# Designing a minibinder against a phosphohistidine phosphatase

How can one small protein satisfy a surface that mixes basic loops, acidic helices and aromatic rings? Charged and polar groups need partners to compensate for the water they lose, while rings need close packing. This site belongs to a phosphohistidine phosphatase from Bacteroidota, and our binder has 86 residues. All structures and binding effects here are computed, and none is measured.

Target: MKTLYLVRHAKSSWKDTSLRDRDRPLNKRGKRDAPRMAEFLKEKMACPDTFISSPSRRTQDTAVNFLHAFGLLKSDLKLEEGLFHGDERDIESVIHSLSNDHQSAVLFIHNPGITDYANELTNEDIFNIPTSGVVGIQLETDDWKQINQCRAKKLFYYYPKGLDLPTL

Starting binder: HRRRSRRSRRLREIRKRLARLALAFQERAREERRRRRRRRGEEDEEDEEEEEEEEEELTKKELLRFVAEKSGLSPEFVALFDVDGI

Backbone model:
Amino acid sequence: MKTLYLVRHAKSSWKDTSLRDRDRPLNKRGKRDAPRMAEFLKEKMACPDTFISSPSRRTQDTAVNFLHAFGLLKSDLKLEEGLFHGDERDIESVIHSLSNDHQSAVLFIHNPGITDYANELTNEDIFNIPTSGVVGIQLETDDWKQINQCRAKKLFYYYPKGLDLPTL
Amino acid sequence: HRRRSRRSRRLREIRKRLARLALAFQERAREERRRRRRRRGEEDEEDEEEEEEEEEELTKKELLRFVAEKSGLSPEFVALFDVDGI
């Protein structure tokens, strides 16, 4: 059994339009949502064996909140260039490179790749995963290279506004 | 799990196209930006939050208009894809 968590970065700032896309920081909403989601999900999941992020500032800043919630440091975060605006095939390629000694992984990535890949793996039809949204996926395999061919089950899907609503 | 509906494939294509347009908007805005003094204001957190939200709303409207125009889709439909959250 492998467990995969997919996280869309928290909301980023458009305040400084001179910055490159990869350098945009979180905005104030994102700085609130990311720690809130991290603390909530700490109660719903075991600490991932590995934390992997797109190299963008917004994905790294989001990931640090999750690392801190699990008592880890930014130095425990691995960066993968292929995740920067990666599509389903780019995301899959990173997962295929994971050590099978890791039973779980969390990836901090971008839309639309996260929505498209989550739907592909789980056969769900999520319209759009919002910022700070998190999908947990159980994979019926012992080999990360077999994820395209194994059964997958959505364990959960959470996002900030969904936590505020009384209905699920 | 190879059997995705034609509707699912169409939505996936739309998501990818809209995302590319949102990135193009950002690059155009960056290139059109003349050298501007960086804001170095040392305002309190509440004032900074209000300014940021106002700027984001204006940029969101411009982004949605740009993406809708380039894609040929209505602004209301484009808004469903959260293109301002790239």

Each round makes replacements in the best binder so far, the parent, and is judged against it.

## Round 1: L11F and L23Q

Problem: In the binder's first helix, Leu11 packs against target Phe127 and Leu23 against target His85. What happens with an aromatic ring and an amide instead?

Solution: Predicted binding is weaker. Phe11 still meets Phe127, and Gln23 hydrogen-bonds to His85. That bond may not repay the lost nonpolar packing, though either replacement could be responsible.

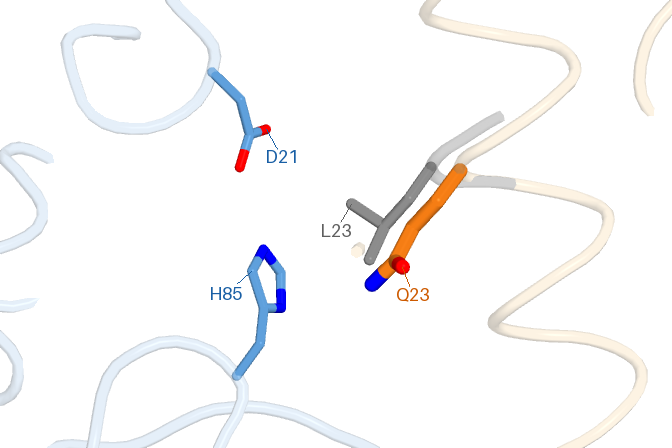
L23Q near target Asp21 and His85, with the old side chain gray, the new one orange and target residues blue. The close-ups each come from a single predicted structure, whose polar contacts are dashed; the description keeps to bonds found in a majority of the models.

## Round 2: R38E and E52D

Problem: Neither Arg38, in the first helix, nor Glu52, in the following loop, steadily touches the target. Does reversing one charge and shortening the other side chain matter?

Solution: The ranking is essentially unchanged, and the parent stays. Glu38 remains free and Asp52 only grazes target Lys15. Binder Glu56 loses its hydrogen bond to target Asn27, with no evident net cost.

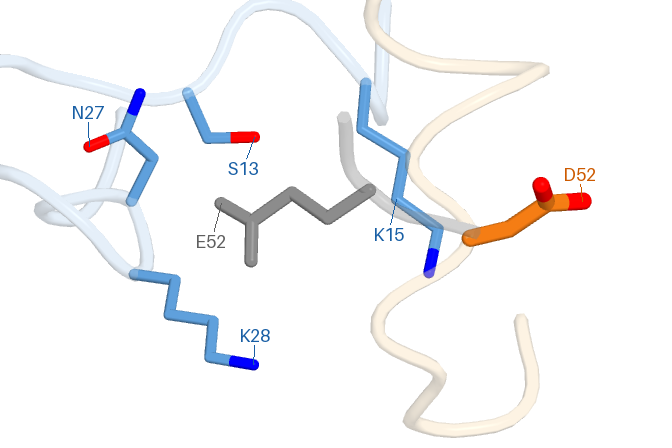
E52D with target Ser13, Lys15, Asn27 and Lys28.

## Round 3: E52S

Problem: What if the same unengaged Glu52 becomes a small, neutral serine?

Solution: Predicted binding is stronger, making this the new parent. Ser52 scarcely reaches target Lys15, but binder Glu56 leaves target Asn27 and, along with binder Lys60, packs against target Trp14. Binder Gln26 also bonds to the target's Leu19 backbone. Since aspartate brought no gain, removing charge may help this acidic stretch settle.

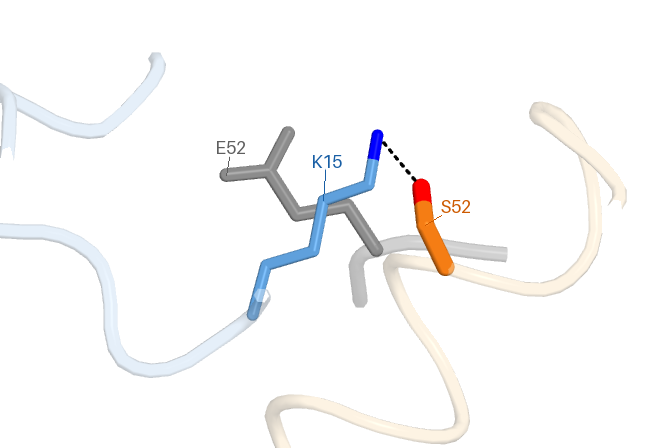
E52S near target Lys15, with the old binder laid onto the new pose.

## Round 4: E56K and I86V

Problem: Glu56, in the second helix, now bonds to the backbone of target Trp14 and packs against Trp14 and Lys15. The backbone of terminal Ile86 bonds to target Arg24 and Arg58. How do lysine and valine compare?

Solution: The calculation strongly disfavors the pair. Lys56 merely brushes the target, and binder Thr59 and Lys60 lose Trp14. Val86 keeps Arg58 and packs on Trp14, but loses Arg24. Lysine cannot accept the hydrogen bond that glutamate did, a plausible but unisolated cause.

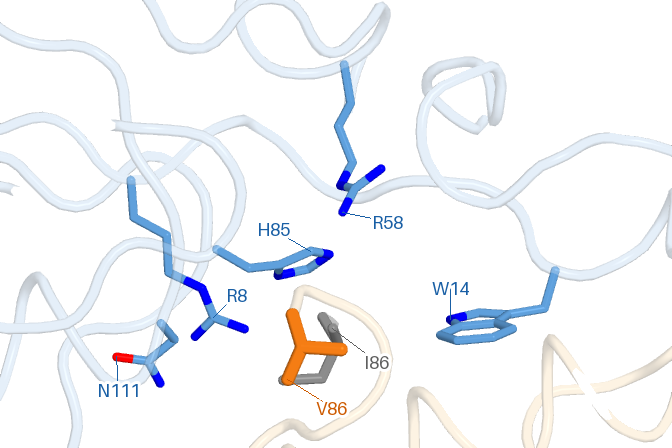
I86V among target Arg8, Trp14, Arg58, His85 and Asn111.

## Round 5: D84E

Problem: Asp84, in the binder's tail, forms a salt bridge with target Lys11 and a backbone hydrogen bond to target Trp14. Does a longer acid change anything?

Solution: The variant ranks lower. Glu84 keeps both interactions, so the contacts leave the loss unexplained.

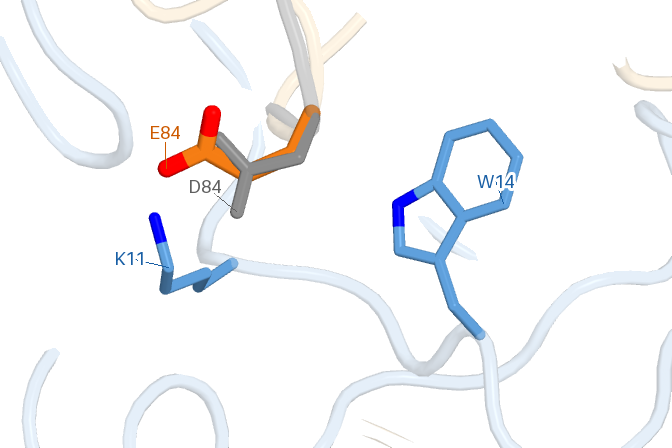
D84E beside target Lys11 and Trp14.

## Round 6: R15H and E53D

Problem: Arg15, in the first helix, packs against target Pro112 and Thr115, pairs with Asp116, and bonds to the backbone of Ile126 and Phe127. Glu53, in the second helix, pairs with target Lys28. What do shorter side chains do?

Solution: Predicted binding is much weaker. His15 only packs against target Asn111 and Pro112, and Asp53 hardly reaches Lys28. Histidine lacks arginine's reach and dependable charge, which probably matters, but both positions lose salt bridges.

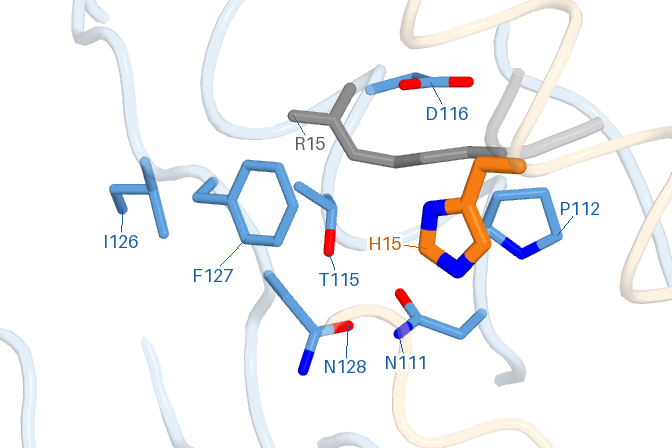
R15H with target Asn111, Pro112, Thr115, Asp116, Ile126 and Phe127.

## Round 7: R15I and E56K

Problem: Binder Arg15 ties into target Asp116 and nearby backbone, while binder Glu56 holds target Trp14. What follows from isoleucine and lysine here?

Solution: This design ranks far lower. It has no reliable predicted pose, so new contacts cannot be read. Neither new side chain can make its predecessor's hydrogen bonds, which may explain the result.

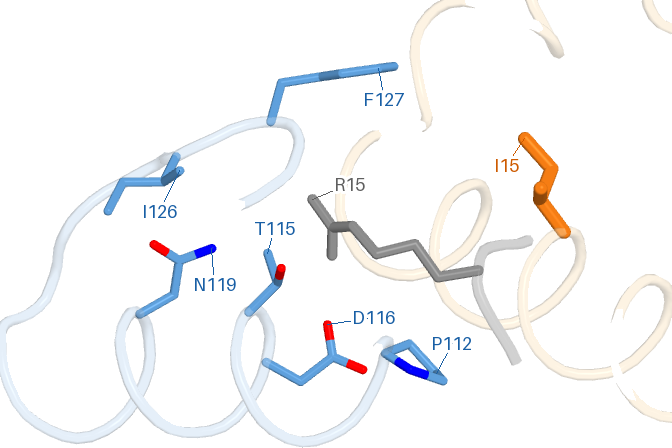
R15I laid onto the parent's pose, near target Pro112, Thr115, Asp116, Ile126 and Phe127.

## Round 8: A29D and R37T

Problem: Along the first helix, Ala29 packs against target Thr17 and Arg37 grazes target Ser18. How do aspartate and threonine fare?

Solution: The change is computed to be unfavorable. Asp29 has no steady partner, Thr37 only skims target Lys15 and Thr17, and binder Arg30 loses its Ser18 backbone bond and Arg20 packing. Both new residues favor helices less, which could disturb this stretch.

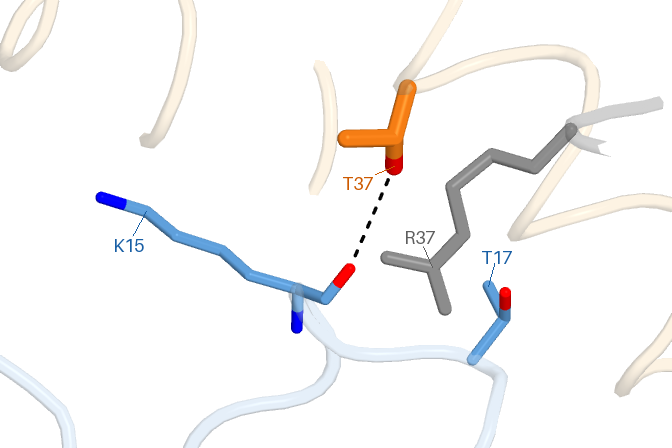
R37T near target Lys15 and Thr17, with the old binder laid onto the new pose.

## Round 9: E56L

Problem: Binder Glu56 both packs against target Trp14 and bonds to its backbone. What does a purely nonpolar side chain do there?

Solution: Predicted binding is far weaker. Leu56 makes no lasting contact, binder Lys60 leaves Trp14, and binder Ile86 loses its bond to target Arg58. This lone replacement suggests that the carboxylate holds the region in place, consistent with the lysine variants.

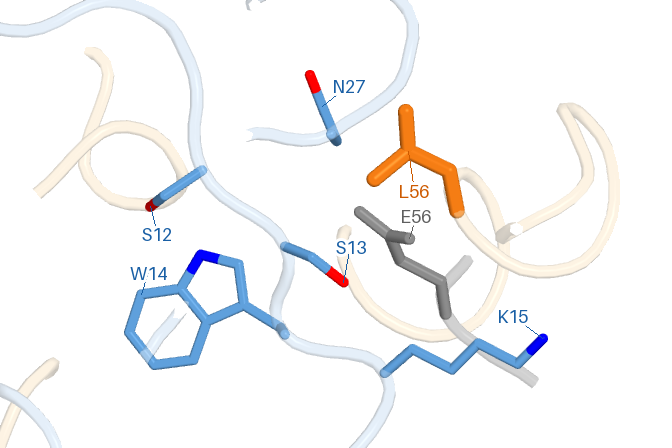
E56L with target Ser12, Ser13, Trp14, Lys15 and Asn27.

## Round 10: T59V and I86V

Problem: Thr59, in the second helix, packs against target Trp14, and binder Ile86 bonds through its backbone to target Arg24 and Arg58. What about valine at both?

Solution: The calculation disfavors it. Val59 keeps its packing and Val86 adds a backbone bond to target His9, but binder Glu56 and Lys60 stop packing on Trp14. That loosening may outweigh the gain.

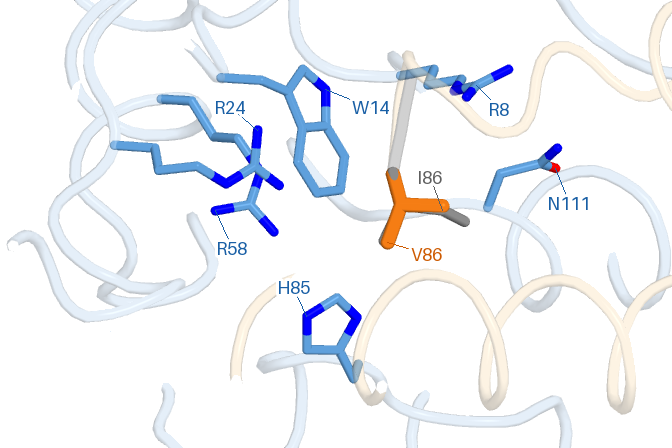
I86V with target Arg8, Trp14, Arg24, Arg58 and His85.

## Round 11: L23K

Problem: Binder Leu23 rests against target His85, near target Asp21. How does a positive charge compare?

Solution: Lysine ranks lower. It still packs against His85 but forms no salt bridge, and binder Lys60 loses target Trp14. Together with the glutamine variant, this suggests a preference for nonpolar packing here.

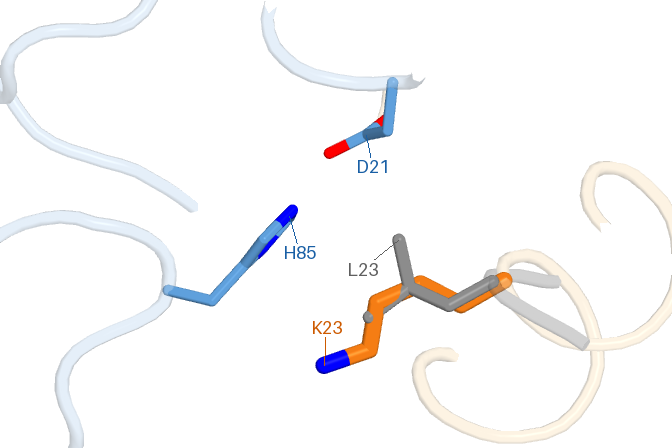
L23K beside target Asp21 and His85.

## Round 12: G85N and I86V

Problem: The tail's Gly85 and Ile86 hold the target through backbone bonds, the former to Arg8 and the latter to Arg24 and Arg58. What do asparagine and valine bring?

Solution: Predicted binding is stronger, and the pair enters the parent. Asn85 bonds through its backbone to target Arg8 and His9, hydrogen-bonds to Ser12, and packs against Lys11 and Thr131. Val86 bonds to target His9 and Arg58 and packs against His85. The richer network probably outweighs losses such as binder Asp84's salt bridge, though neither replacement is tested alone.

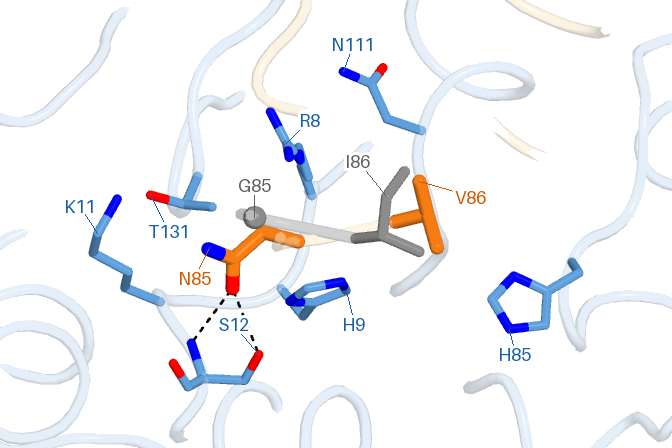
G85N and I86V among target Arg8, His9, Lys11, Ser12, His85 and Thr131.

## Round 13: R4N and D82Y

Problem: Near opposite ends of the binder, Arg4 pairs with target Glu88 and Glu120, and Asp82 with target Arg8. What if both become neutral?

Solution: The result is computed to be strongly unfavorable, and no trustworthy pose emerges. Lost charge pairing is a likely cause, although tyrosine's bulk could contribute.

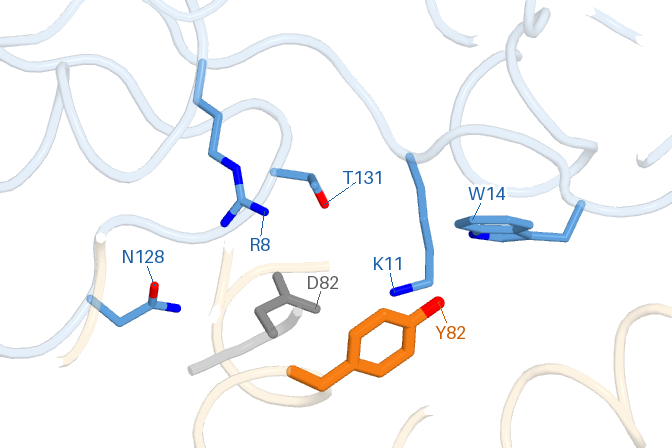
D82Y laid onto the parent's pose, near target Arg8, Lys11, Trp14, Asn128 and Thr131.

## Round 14: Q26A and E56K

Problem: Gln26, in the first helix, packs against target Trp14 and Asp21, while binder Glu56 bonds to Trp14's backbone. How do alanine and lysine perform?

Solution: The design ranks lower. Ala26 retains only Trp14, Lys56 finds no steady partner, and binder Lys60 loses Trp14. The missing carboxylate is again suspect, and alanine's share is unknown.

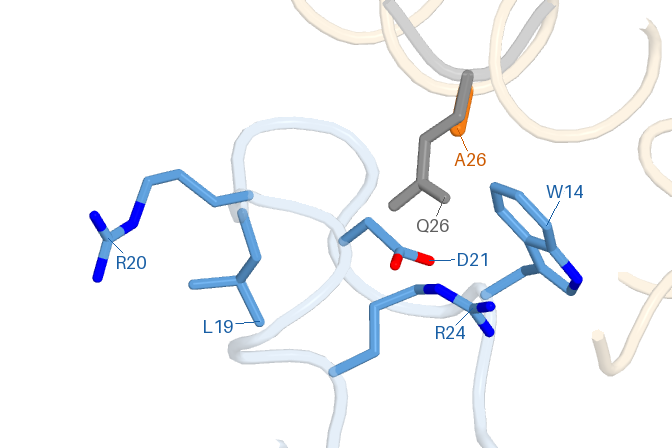
Q26A with target Trp14, Leu19, Arg20, Asp21 and Arg24.

## Round 15: E50L

Problem: Glu50, in the binder's acidic loop, has no steady target contact. What does leucine do here?

Solution: Predicted binding is weaker. Leu50 barely reaches target Lys15. The contacts offer little explanation, though distant attraction to target lysines may be lost.

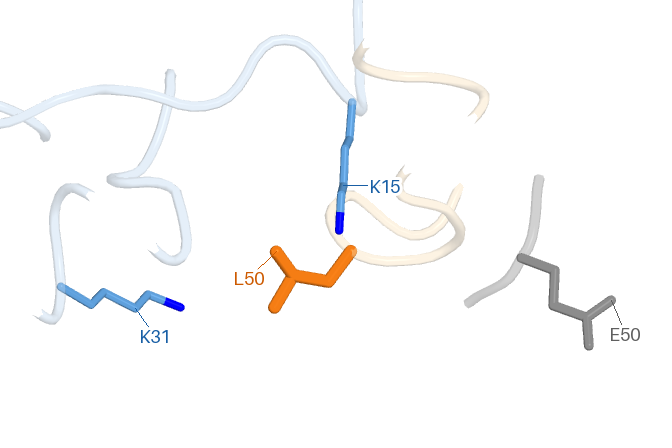
E50L near target Lys15 and Lys31, with the old binder laid onto the new pose.

## Round 16: A29V and E51L

Problem: Binder Ala29 now only grazes target Thr17, and the loop's Glu51 has no steady partner. What do larger or less polar side chains do?

Solution: The calculation favors the pair, which is kept. Val29 packs against Thr17, while Leu51 packs against target Lys15 and forms a backbone-to-backbone hydrogen bond with it. Both plausibly cover nonpolar parts of this target loop, and their contributions cannot be separated.

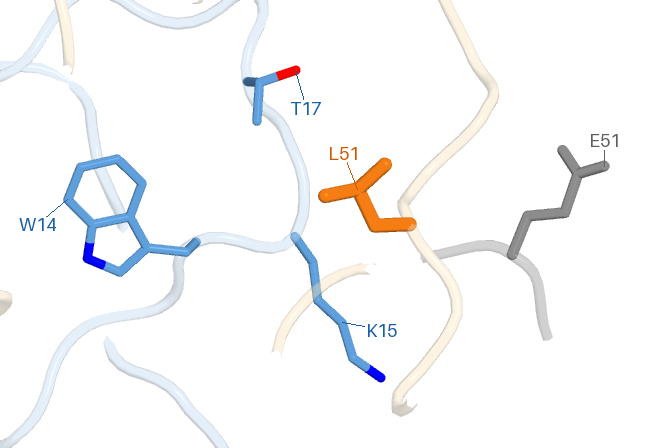
E51L near target Trp14, Lys15 and Thr17, with the old binder laid onto the new pose.

## What this target wants

The best design carries A29V, E51L, E52S, G85N and I86V. It ranks far higher than the start, and its interface is predicted with confidence.

Final binder: HRRRSRRSRRLREIRKRLARLALAFQERVREERRRRRRRRGEEDEEDEEELSEEEEELTKKELLRFVAEKSGLSPEFVALFDVDNV

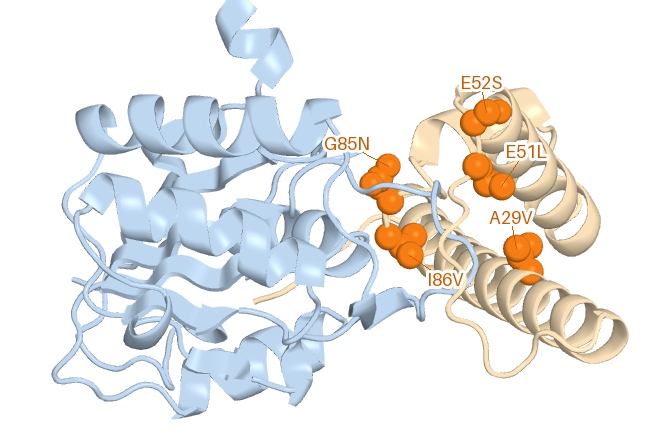
The final complex, with the target pale blue, the binder pale orange and side chains that differ from the start as orange spheres.

Against the target's acidic residues, the predictions favor keeping long, positive binder side chains: Arg15 at Asp116, supported by Arg4, Arg12 and Lys16. They favor nonpolar packing from binder Leu23 on target His85, and retain Leu11, Leu80 and Phe81 around target Phe127.

Along the target loop bearing Trp14, they favor binder Glu56 as a hydrogen-bond acceptor, an acid at 50, a small neutral residue at 52, and Val29 together with Leu51. In the target's basic pocket, they favor a tail with short acids at 82 and 84, followed by Asn85 and Val86.

The calculations argue against replacing Glu56 or Arg15, putting polar groups at 23, and neutralizing both 4 and 82. They also discourage stripping acids indiscriminately, since neighboring loop positions respond differently.